Let's begin with a tryptophan. It sits on a loop of our target, a large, flat, aromatic side chain offered to anything that docks there, with a second small loop and a strip of strand beside it. The target is a cysteine proteinase inhibitor from Mesangiospermae, the main group of flowering plants; proteins of this family block papain-like proteases. Our binder is a small helical protein, and we'll change it step by step, always working from the best design so far, which I'll call the parent sequence. Nothing here was tested in the lab: the structures, and every effect on binding, are a model's predictions.

Here is the target: MASGGWQPIVAAENDKEVEDIGKFAVEEHNKEANAGLSFVRVVGGRTQVVAGVNYDLTISARDTAGVTGTYEARVWVKAWENFKKLTSFKRLY

And here is the starting binder: MTEEDLIEILEEMKEIAEESPSVESLFLRLISIILERAKEEAKNGFDEEEKELIRKMVEEMLRYFIKESPSSRRRLEKVFEKFERLSQ

The two are predicted to dock like this:
């Protein structure tokens, strides 16, 4: 495979579809990890075509102490199946 | 099916989706992402395994699109017939 197949998302921070996926990622992480992060914004991201599309997003979110952190989330999407799945979520510091 | 045929089908899907008020914006975004990937692959010599992956997704997306967009159904059925013919 050439290039690894990742493409940057142009102006991700102003993209409504990308914002909705970022919100989904934070909500799913909160459920899975019993966390209380509050979504702030998408900082940037990239996409990869697989069987569907993988989003790899850099997200700003606030923890329960009010501290803003930077996180990386991966979400696998197949809109034609009404399917989204959080596959990875981690803090980048 | 050639790389050019696959790209043509995706471009037709994108055009119809842009004109269809009932189409979810995420679905249109995914058509665009897959189309741009197909164009990039065509520049580098399209890997047969990746071409088959995209072809299969396009089939699934067309079946979904026909079901979810009654106002565009006739146009989409023509695109699907073309897709099937080119896929022999």

That tryptophan is W80 of the target. In the starting model, two binder helices meet it. Helix 2 brings F27, L30 and I34; helix 3 brings M57, E60, M61 and Y64. At one end of helix 2, the binder's S25 and R29 face the target's acidic E17, and R29 also reaches D15. Further along, I33 touches T47 and V53, and R37 touches V49. On helix 3, L53 and M57 cover the target's small loop, V50 and A51.

## Trial 1: S25H/Y64I

S25H/Y64I: a much worse binder, by prediction. In the parent sequence, S25 on helix 2 hydrogen-bonds to the target's E17, and Y64 on helix 3 lies against W80. With both mutations, the model no longer settles on a docked arrangement, so there are no new contacts to read. Isoleucine gives up the aromatic ring that faced W80, which may contribute, but the two mutations came together and we can't divide the blame.

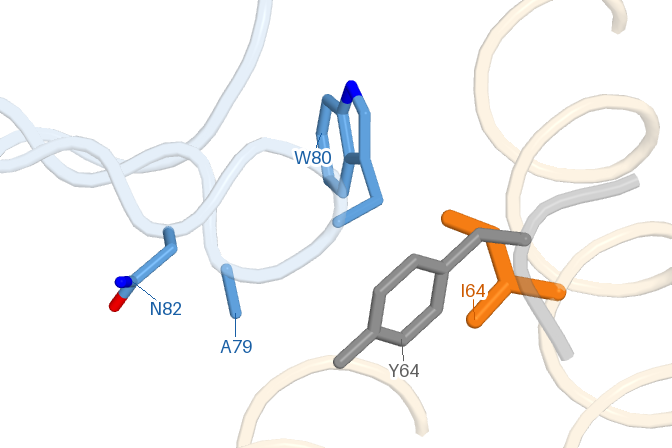
Y64I on the binder, with the target's A79, W80 and N82; the old side chain is gray, the new one orange and the target's residues blue. Throughout, dashed lines are the polar contacts of just the one model drawn; a bond that most other predictions lack is treated as absent in the text.

## Trial 2: E50D/M61K

The E50D/M61K variant binds the target far worse, probably. Both positions are on helix 3. E50 has no lasting contact with the target, while M61 rests on W80. Again the model finds no dependable docked position. A plausible reason is that lysine puts a charge where a greasy side chain met the tryptophan, though E50D isn't tested separately.

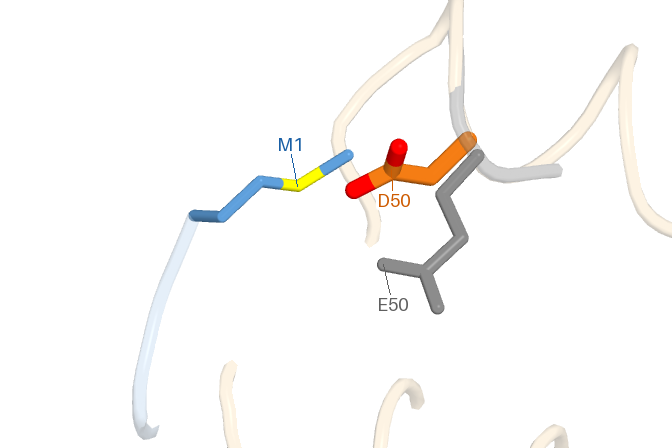
E50D on the binder, laid onto the earlier design's pose, near the target's M1.

## Trial 3: L26V

The binder bearing L26V is predicted to underperform the parent sequence by a wide margin. This mutation is alone, so the effect belongs to it. L26, on helix 2, touches the target's V77 and A79. Valine is just as greasy but smaller, and the predicted complex loses its definition. Perhaps the shorter side chain no longer fills the space; with no trustworthy pose, that stays a guess.

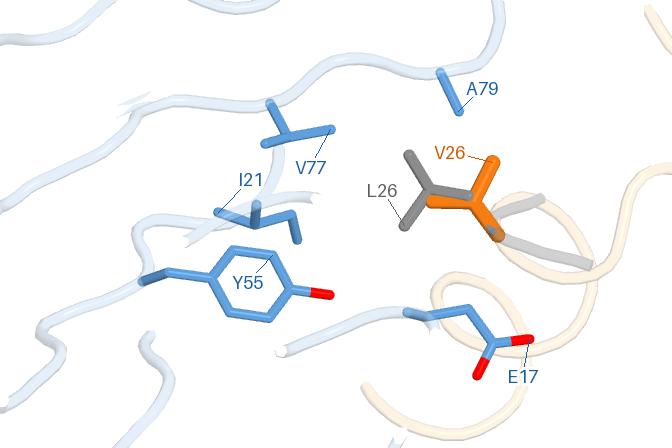
L26V on the binder, with the target's E17, I21, Y55, V77 and A79.

## Trial 4: L30T

What L30T does to binding, the model says, is strengthen it. L30 sits mid-helix 2 and touches the target's V53, A79 and W80. Threonine, smaller and more polar, keeps only W80. Nearby, L26 loses A79 and I34 loses W80, while E60 now rests on W80. On balance that's less contact, not more, so the contacts don't explain the gain. L30T joins the parent sequence.

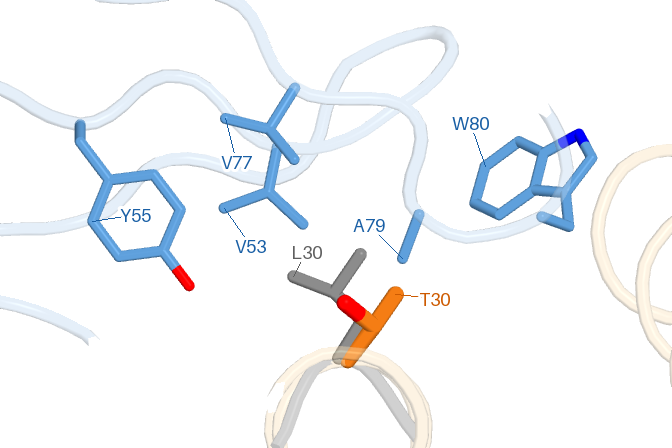
L30T on the binder, with the target's V53, Y55, V77, A79 and W80.

## Trial 5: I33M/E50N

I33M/E50N likely makes the binder, relative to the parent sequence, a much looser one. Yet look at the contacts. On helix 2, M33 still touches the target's T47 and V53, just as I33 did. On helix 3, E50 had only a marginal contact with G4, and N50 has none that lasts. L26 even gains E17 and A79, while R37 loses G4. Nothing in that list accounts for so large a drop, and the pair can't be separated.

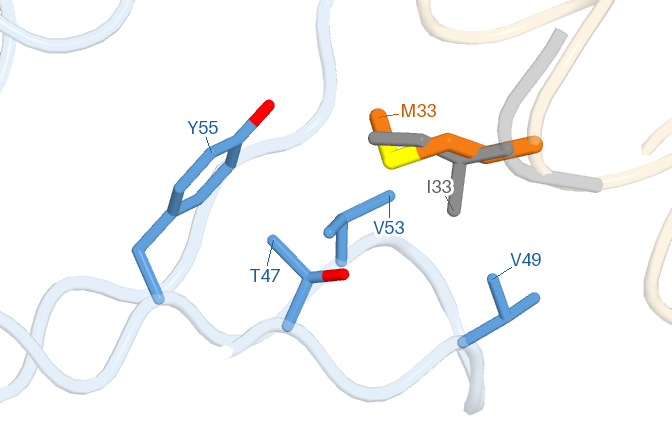
I33M on the binder, with the target's T47, V49, V53 and Y55.

## Trial 6: S25L/I34V

S25L/I34V: a worse binder, the model predicts. Both are on helix 2. L25 still touches the target's E17 but can't keep the hydrogen bond that serine made. V34, a smaller side chain, only grazes V49, where I34 sat firmly. New contacts from L26 to A79 and from M57 to V49 don't make up for it. Losing a polar partner for an acidic residue is a reasonable suspect, with the trimmed I34 as another.

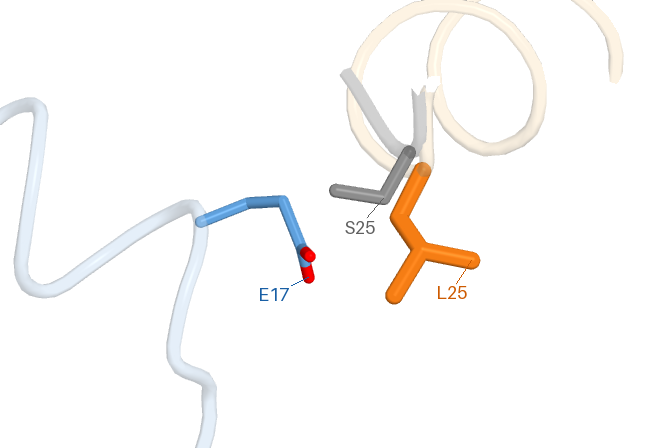
S25L on the binder, beside the target's E17.

## Trial 7: L53K/E60R

The L53K/E60R variant binds the target worse, probably. On helix 3, L53 covers the target's V50 and A51; K53 holds nothing steadily. E60 hydrogen-bonds to W80 and rests on it, despite being close to the like-charged E81. R60 keeps the packing but not the hydrogen bond. My inference is that a charged lysine suits that small, greasy loop poorly, but E60R may share the cost.

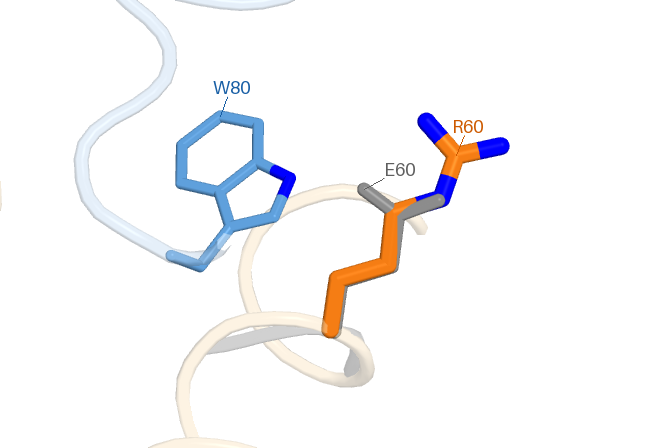
E60R on the binder, against the target's W80.

## Trial 8: E40R

The binder bearing E40R is predicted to perform like the parent sequence. E40, on helix 2, has no steady partner on the target. R40 does find one, lying against Q7. So a new contact appears and the prediction doesn't move, perhaps because a touch at the edge adds little. The parent sequence stays as it was, with E40.

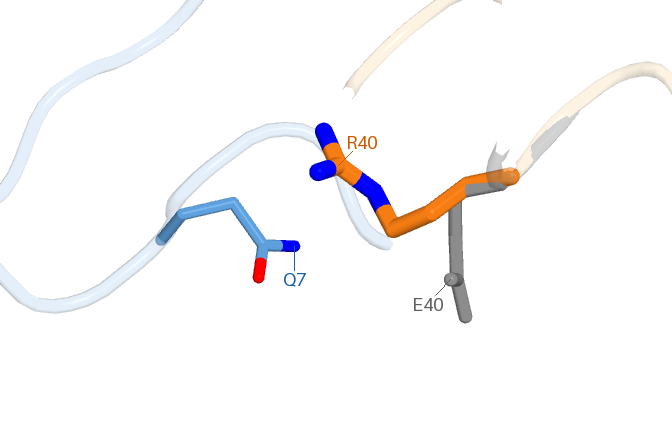
E40R on the binder, with the target's Q7.

## Trial 9: E24P/M61V

What E24P/M61V does to binding is, by prediction, weaken it severely. E24 lies in the loop before helix 2 and only brushes the target's N82; P24 loses even that. On helix 3, V61 still touches W80, as M61 did. Elsewhere I34 loses V49, R37 loses G4 and E60 loses W80, so the damage spreads beyond the mutated positions. Which mutation starts it, we can't tell.

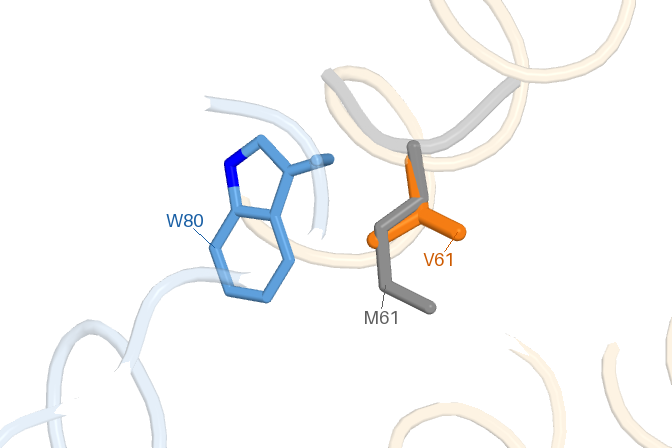
M61V on the binder, against the target's W80.

## Trial 10: I34K

I34K likely makes the binder, relative to the parent sequence, a far looser one. It's a single mutation, so the result is easy to assign. I34 on helix 2 rests on the target's V49, a greasy strand residue. Put lysine there and the model can't place the complex reliably. The likely reason is the charge, which gains nothing from a hydrophobic neighbor and pays to leave water.

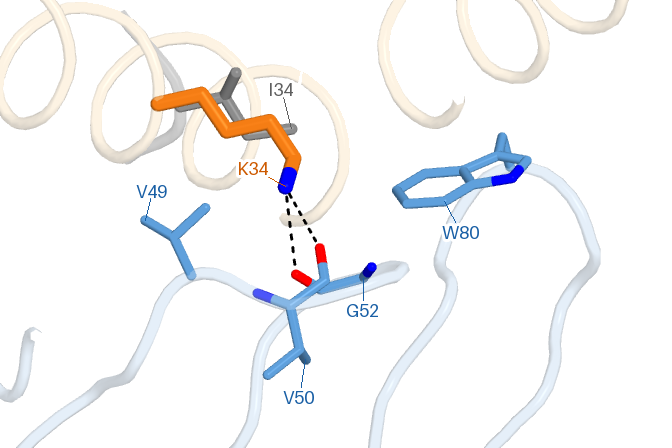
I34K on the binder, with the target's V49, V50, G52 and W80.

## Trial 11: I34L/E60I

I34L/E60I: a worse binder, in the model's view. L34 keeps the contact with the target's V49. On helix 3, I60 still rests on W80 but gives up E60's hydrogen bond to it. T30 also loses W80, and R37 loses G4. The missing hydrogen bond may matter, since isoleucine has no polar group to replace it, but I34L came along too.

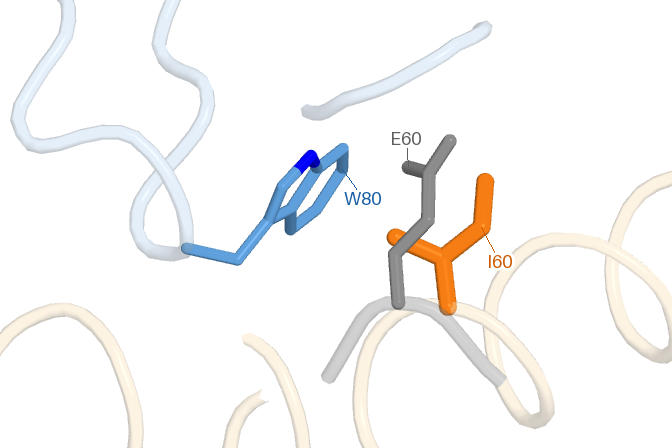
E60I on the binder, against the target's W80.

## Trial 12: R29M/L53A

The R29M/L53A variant binds the target far worse, probably. On helix 2, R29 makes salt bridges with the target's D15 and E17. M29 swaps them for packing on E17, V18 and Y55. On helix 3, A53 is too small to hold V50 and A51 as L53 did. Losing a positive charge opposite two acids is the most natural explanation, though L53A could be contributing.

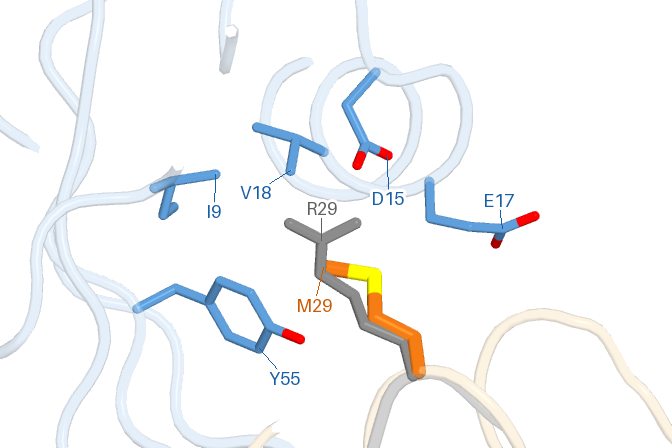
R29M on the binder, with the target's I9, D15, E17, V18 and Y55.

## Trial 13: F27M

The binder bearing F27M is predicted to underperform the parent sequence. F27, on helix 2, rests on the target's A79 and W80; M27 barely reaches either. R37 picks up a hydrogen bond to the backbone of V49, without rescuing the prediction. This mutation is alone, and the likely loss is an aromatic ring that had a tryptophan to lie against.

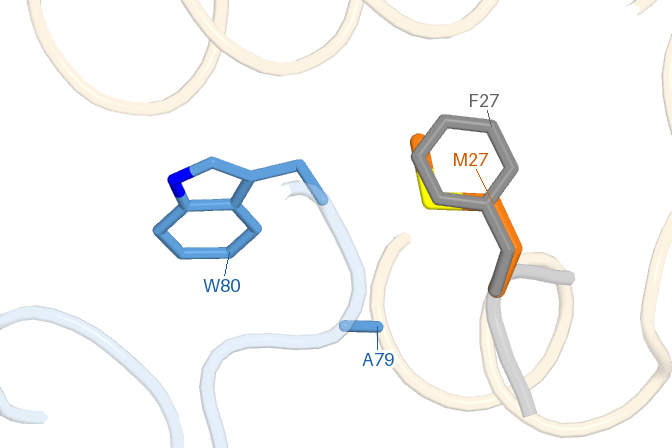
F27M on the binder, with the target's A79 and W80.

## Trial 14: L53E/M57K

What L53E/M57K does to binding, as modeled, is weaken it drastically. Both residues are on helix 3 and cover the target's small loop: L53 touches V50 and A51, and M57 touches those plus G52 and W80. With two charged side chains there, the docked arrangement dissolves. Charge set against a mostly greasy surface is the probable cause, shared in unknown proportion.

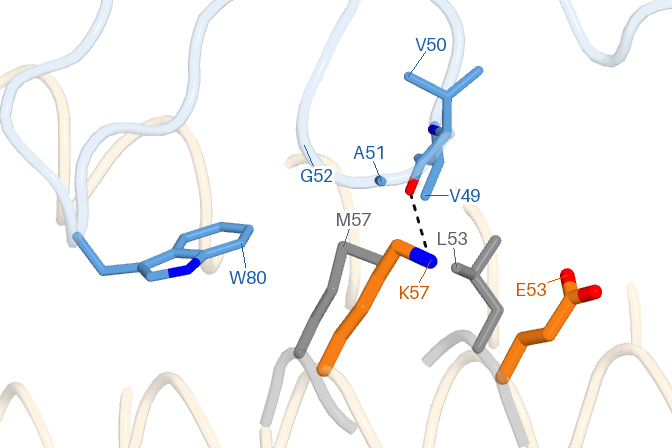
L53E and M57K on the binder, with the target's V49, V50, A51, G52 and W80.

## Trial 15: R37Q/Y64F

R37Q/Y64F likely makes the binder, relative to the parent sequence, a tighter one. On helix 2, R37 touches the target's G4 and V49. Q37 keeps V49, adds S3 and hydrogen-bonds to the backbone there. On helix 3, F64 stays on W80, so the aromatic contact survives without tyrosine's hydroxyl. I33 does lose T47. The new hydrogen bond is an attractive reason, but the pair isn't separated. Both mutations are carried forward.

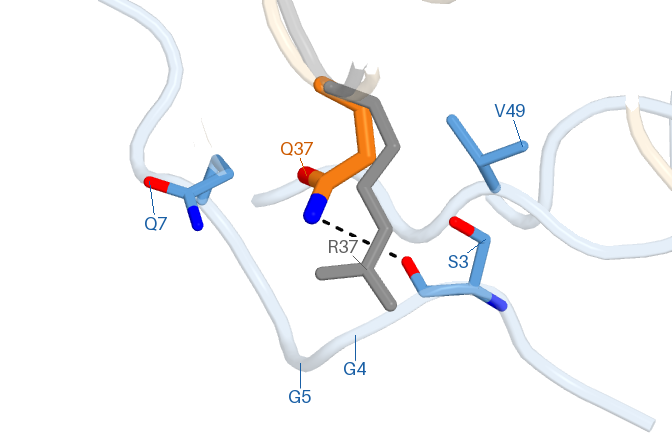
R37Q on the binder, with the target's S3, G4, G5, Q7 and V49.

## Trial 16: L26F

L26F: a far worse binder, by prediction. Here's a puzzle. L26 now touches only the target's E17, whereas F26 touches E17, I21, Y55 and V77. T30 gains A79 as well. But F27 lets go of both A79 and W80. The bulkier ring may displace its neighbor; more contact at one position clearly isn't enough.

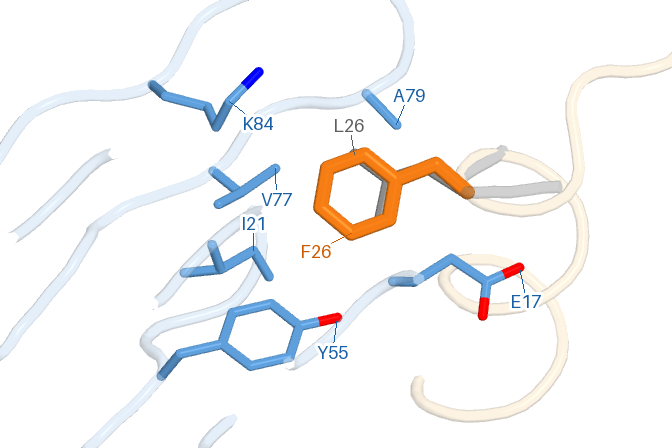
L26F on the binder, with the target's E17, I21, Y55, V77, A79 and K84.

## Trial 17: Q37E/M57N

The Q37E/M57N variant binds the target better, probably. On helix 2, E37 keeps S3 and V49 of the target, including a hydrogen bond to S3. On helix 3, M57 gives up its packing on V50, A51 and G52; N57 instead hydrogen-bonds to the backbone of V50 and G52, and still touches W80. I33 regains T47 and L53 reaches A2 and S3, though F27 loses W80. A polar side chain that can pair with exposed backbone may be the advantage, but Q37E shares the credit. Both enter the parent sequence.

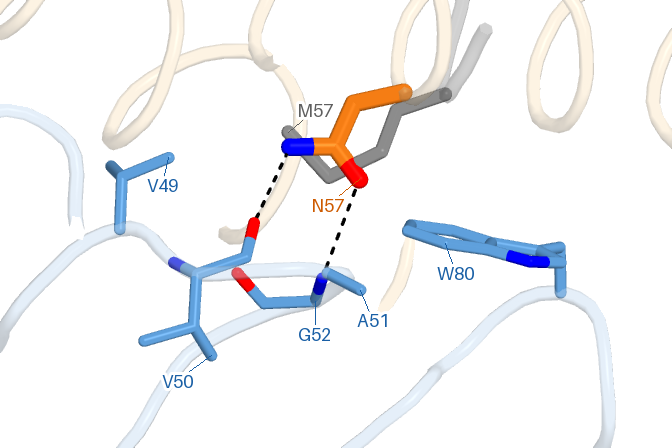
M57N on the binder, with the target's V49, V50, A51, G52 and W80.

## Trial 18: S25P/I34F

The binder bearing S25P/I34F is predicted to perform like the parent sequence. P25 still touches the target's E17 but loses serine's hydrogen bond, and R29 loses its salt bridge with E17. Against that, F34 keeps V49 and adds G52, and F27 regains W80. Gains and losses may simply cancel. The parent sequence is unchanged.

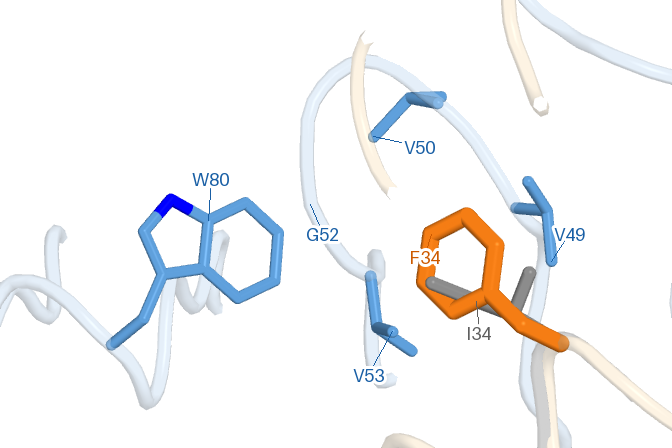
I34F on the binder, with the target's V49, V50, G52, V53 and W80.

## Trial 19: E60Q

What E60Q does to binding is, by prediction, leave it about as it is. In the current parent sequence, E60 rests on the target's W80, close to the like-charged E81. Q60 removes that charge and adds a hydrogen bond to W80. Both look helpful on paper, yet the prediction hardly shifts, and the contacts don't say why. E60 stays.

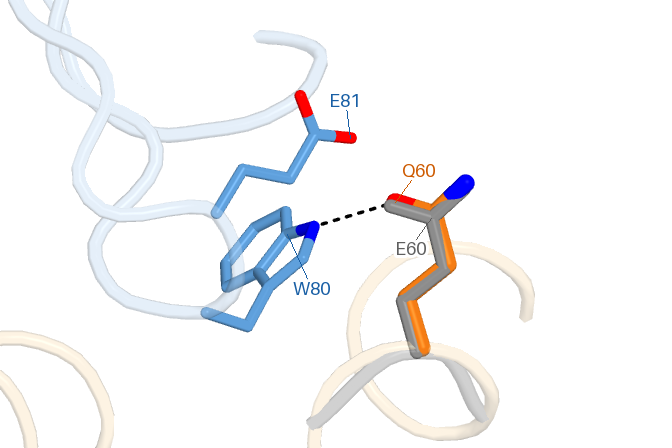
E60Q on the binder, with the target's W80 and E81.

## Where we end up

The best design is therefore the one from trial 17. It carries L30T, R37E, M57N and Y64F, and is predicted to bind far better than the starting binder: MTEEDLIEILEEMKEIAEESPSVESLFLRTISIILEEAKEEAKNGFDEEEKELIRKNVEEMLRFFIKESPSSRRRLEKVFEKFERLSQ

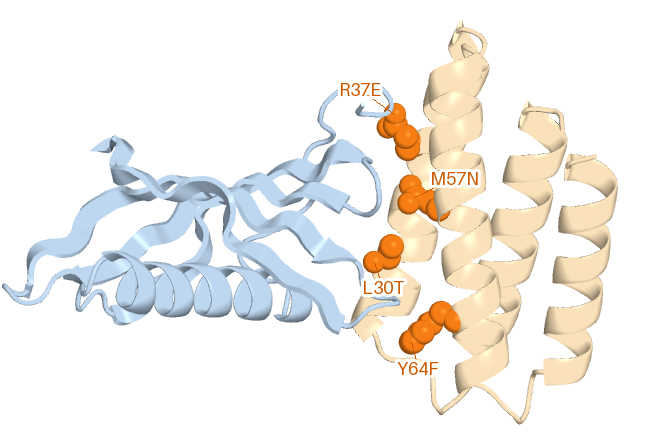
The whole final complex, with the target in pale blue, the binder in pale orange and the side chains that differ from the start as orange spheres.

## What this target wants

So what do the predictions favor? Around the target's W80, aromatic and greasy side chains. Keep F27, since methionine alone costs binding. Keep an aromatic at 64: phenylalanine appears in an improved pair, isoleucine in a failed one. Keep M61, where lysine and valine both sit in much weaker pairs. Position 30 is the exception, with threonine favored over leucine.

At 26, keep leucine: valine is too little and phenylalanine too much, each tested alone. At 34, facing V49, stay hydrophobic and avoid lysine; phenylalanine is tolerated in its pair.

Facing the acidic D15 and E17, favor R29's positive charge, and probably S25's small polar group, though proline there was tolerated alongside I34F.

Over the small loop, keep L53 greasy; lysine, alanine and glutamate all appear in weaker pairs. At 57, asparagine's hydrogen bonds to backbone look promising and lysine looks poor. At 37, a polar side chain that reaches S3 seems to suit, glutamine first and then glutamate, each with a partner mutation. Position 60 accepts glutamate or glutamine equally.

Above all, avoid placing charge against greasy surface, and don't judge a mutation by how much it touches.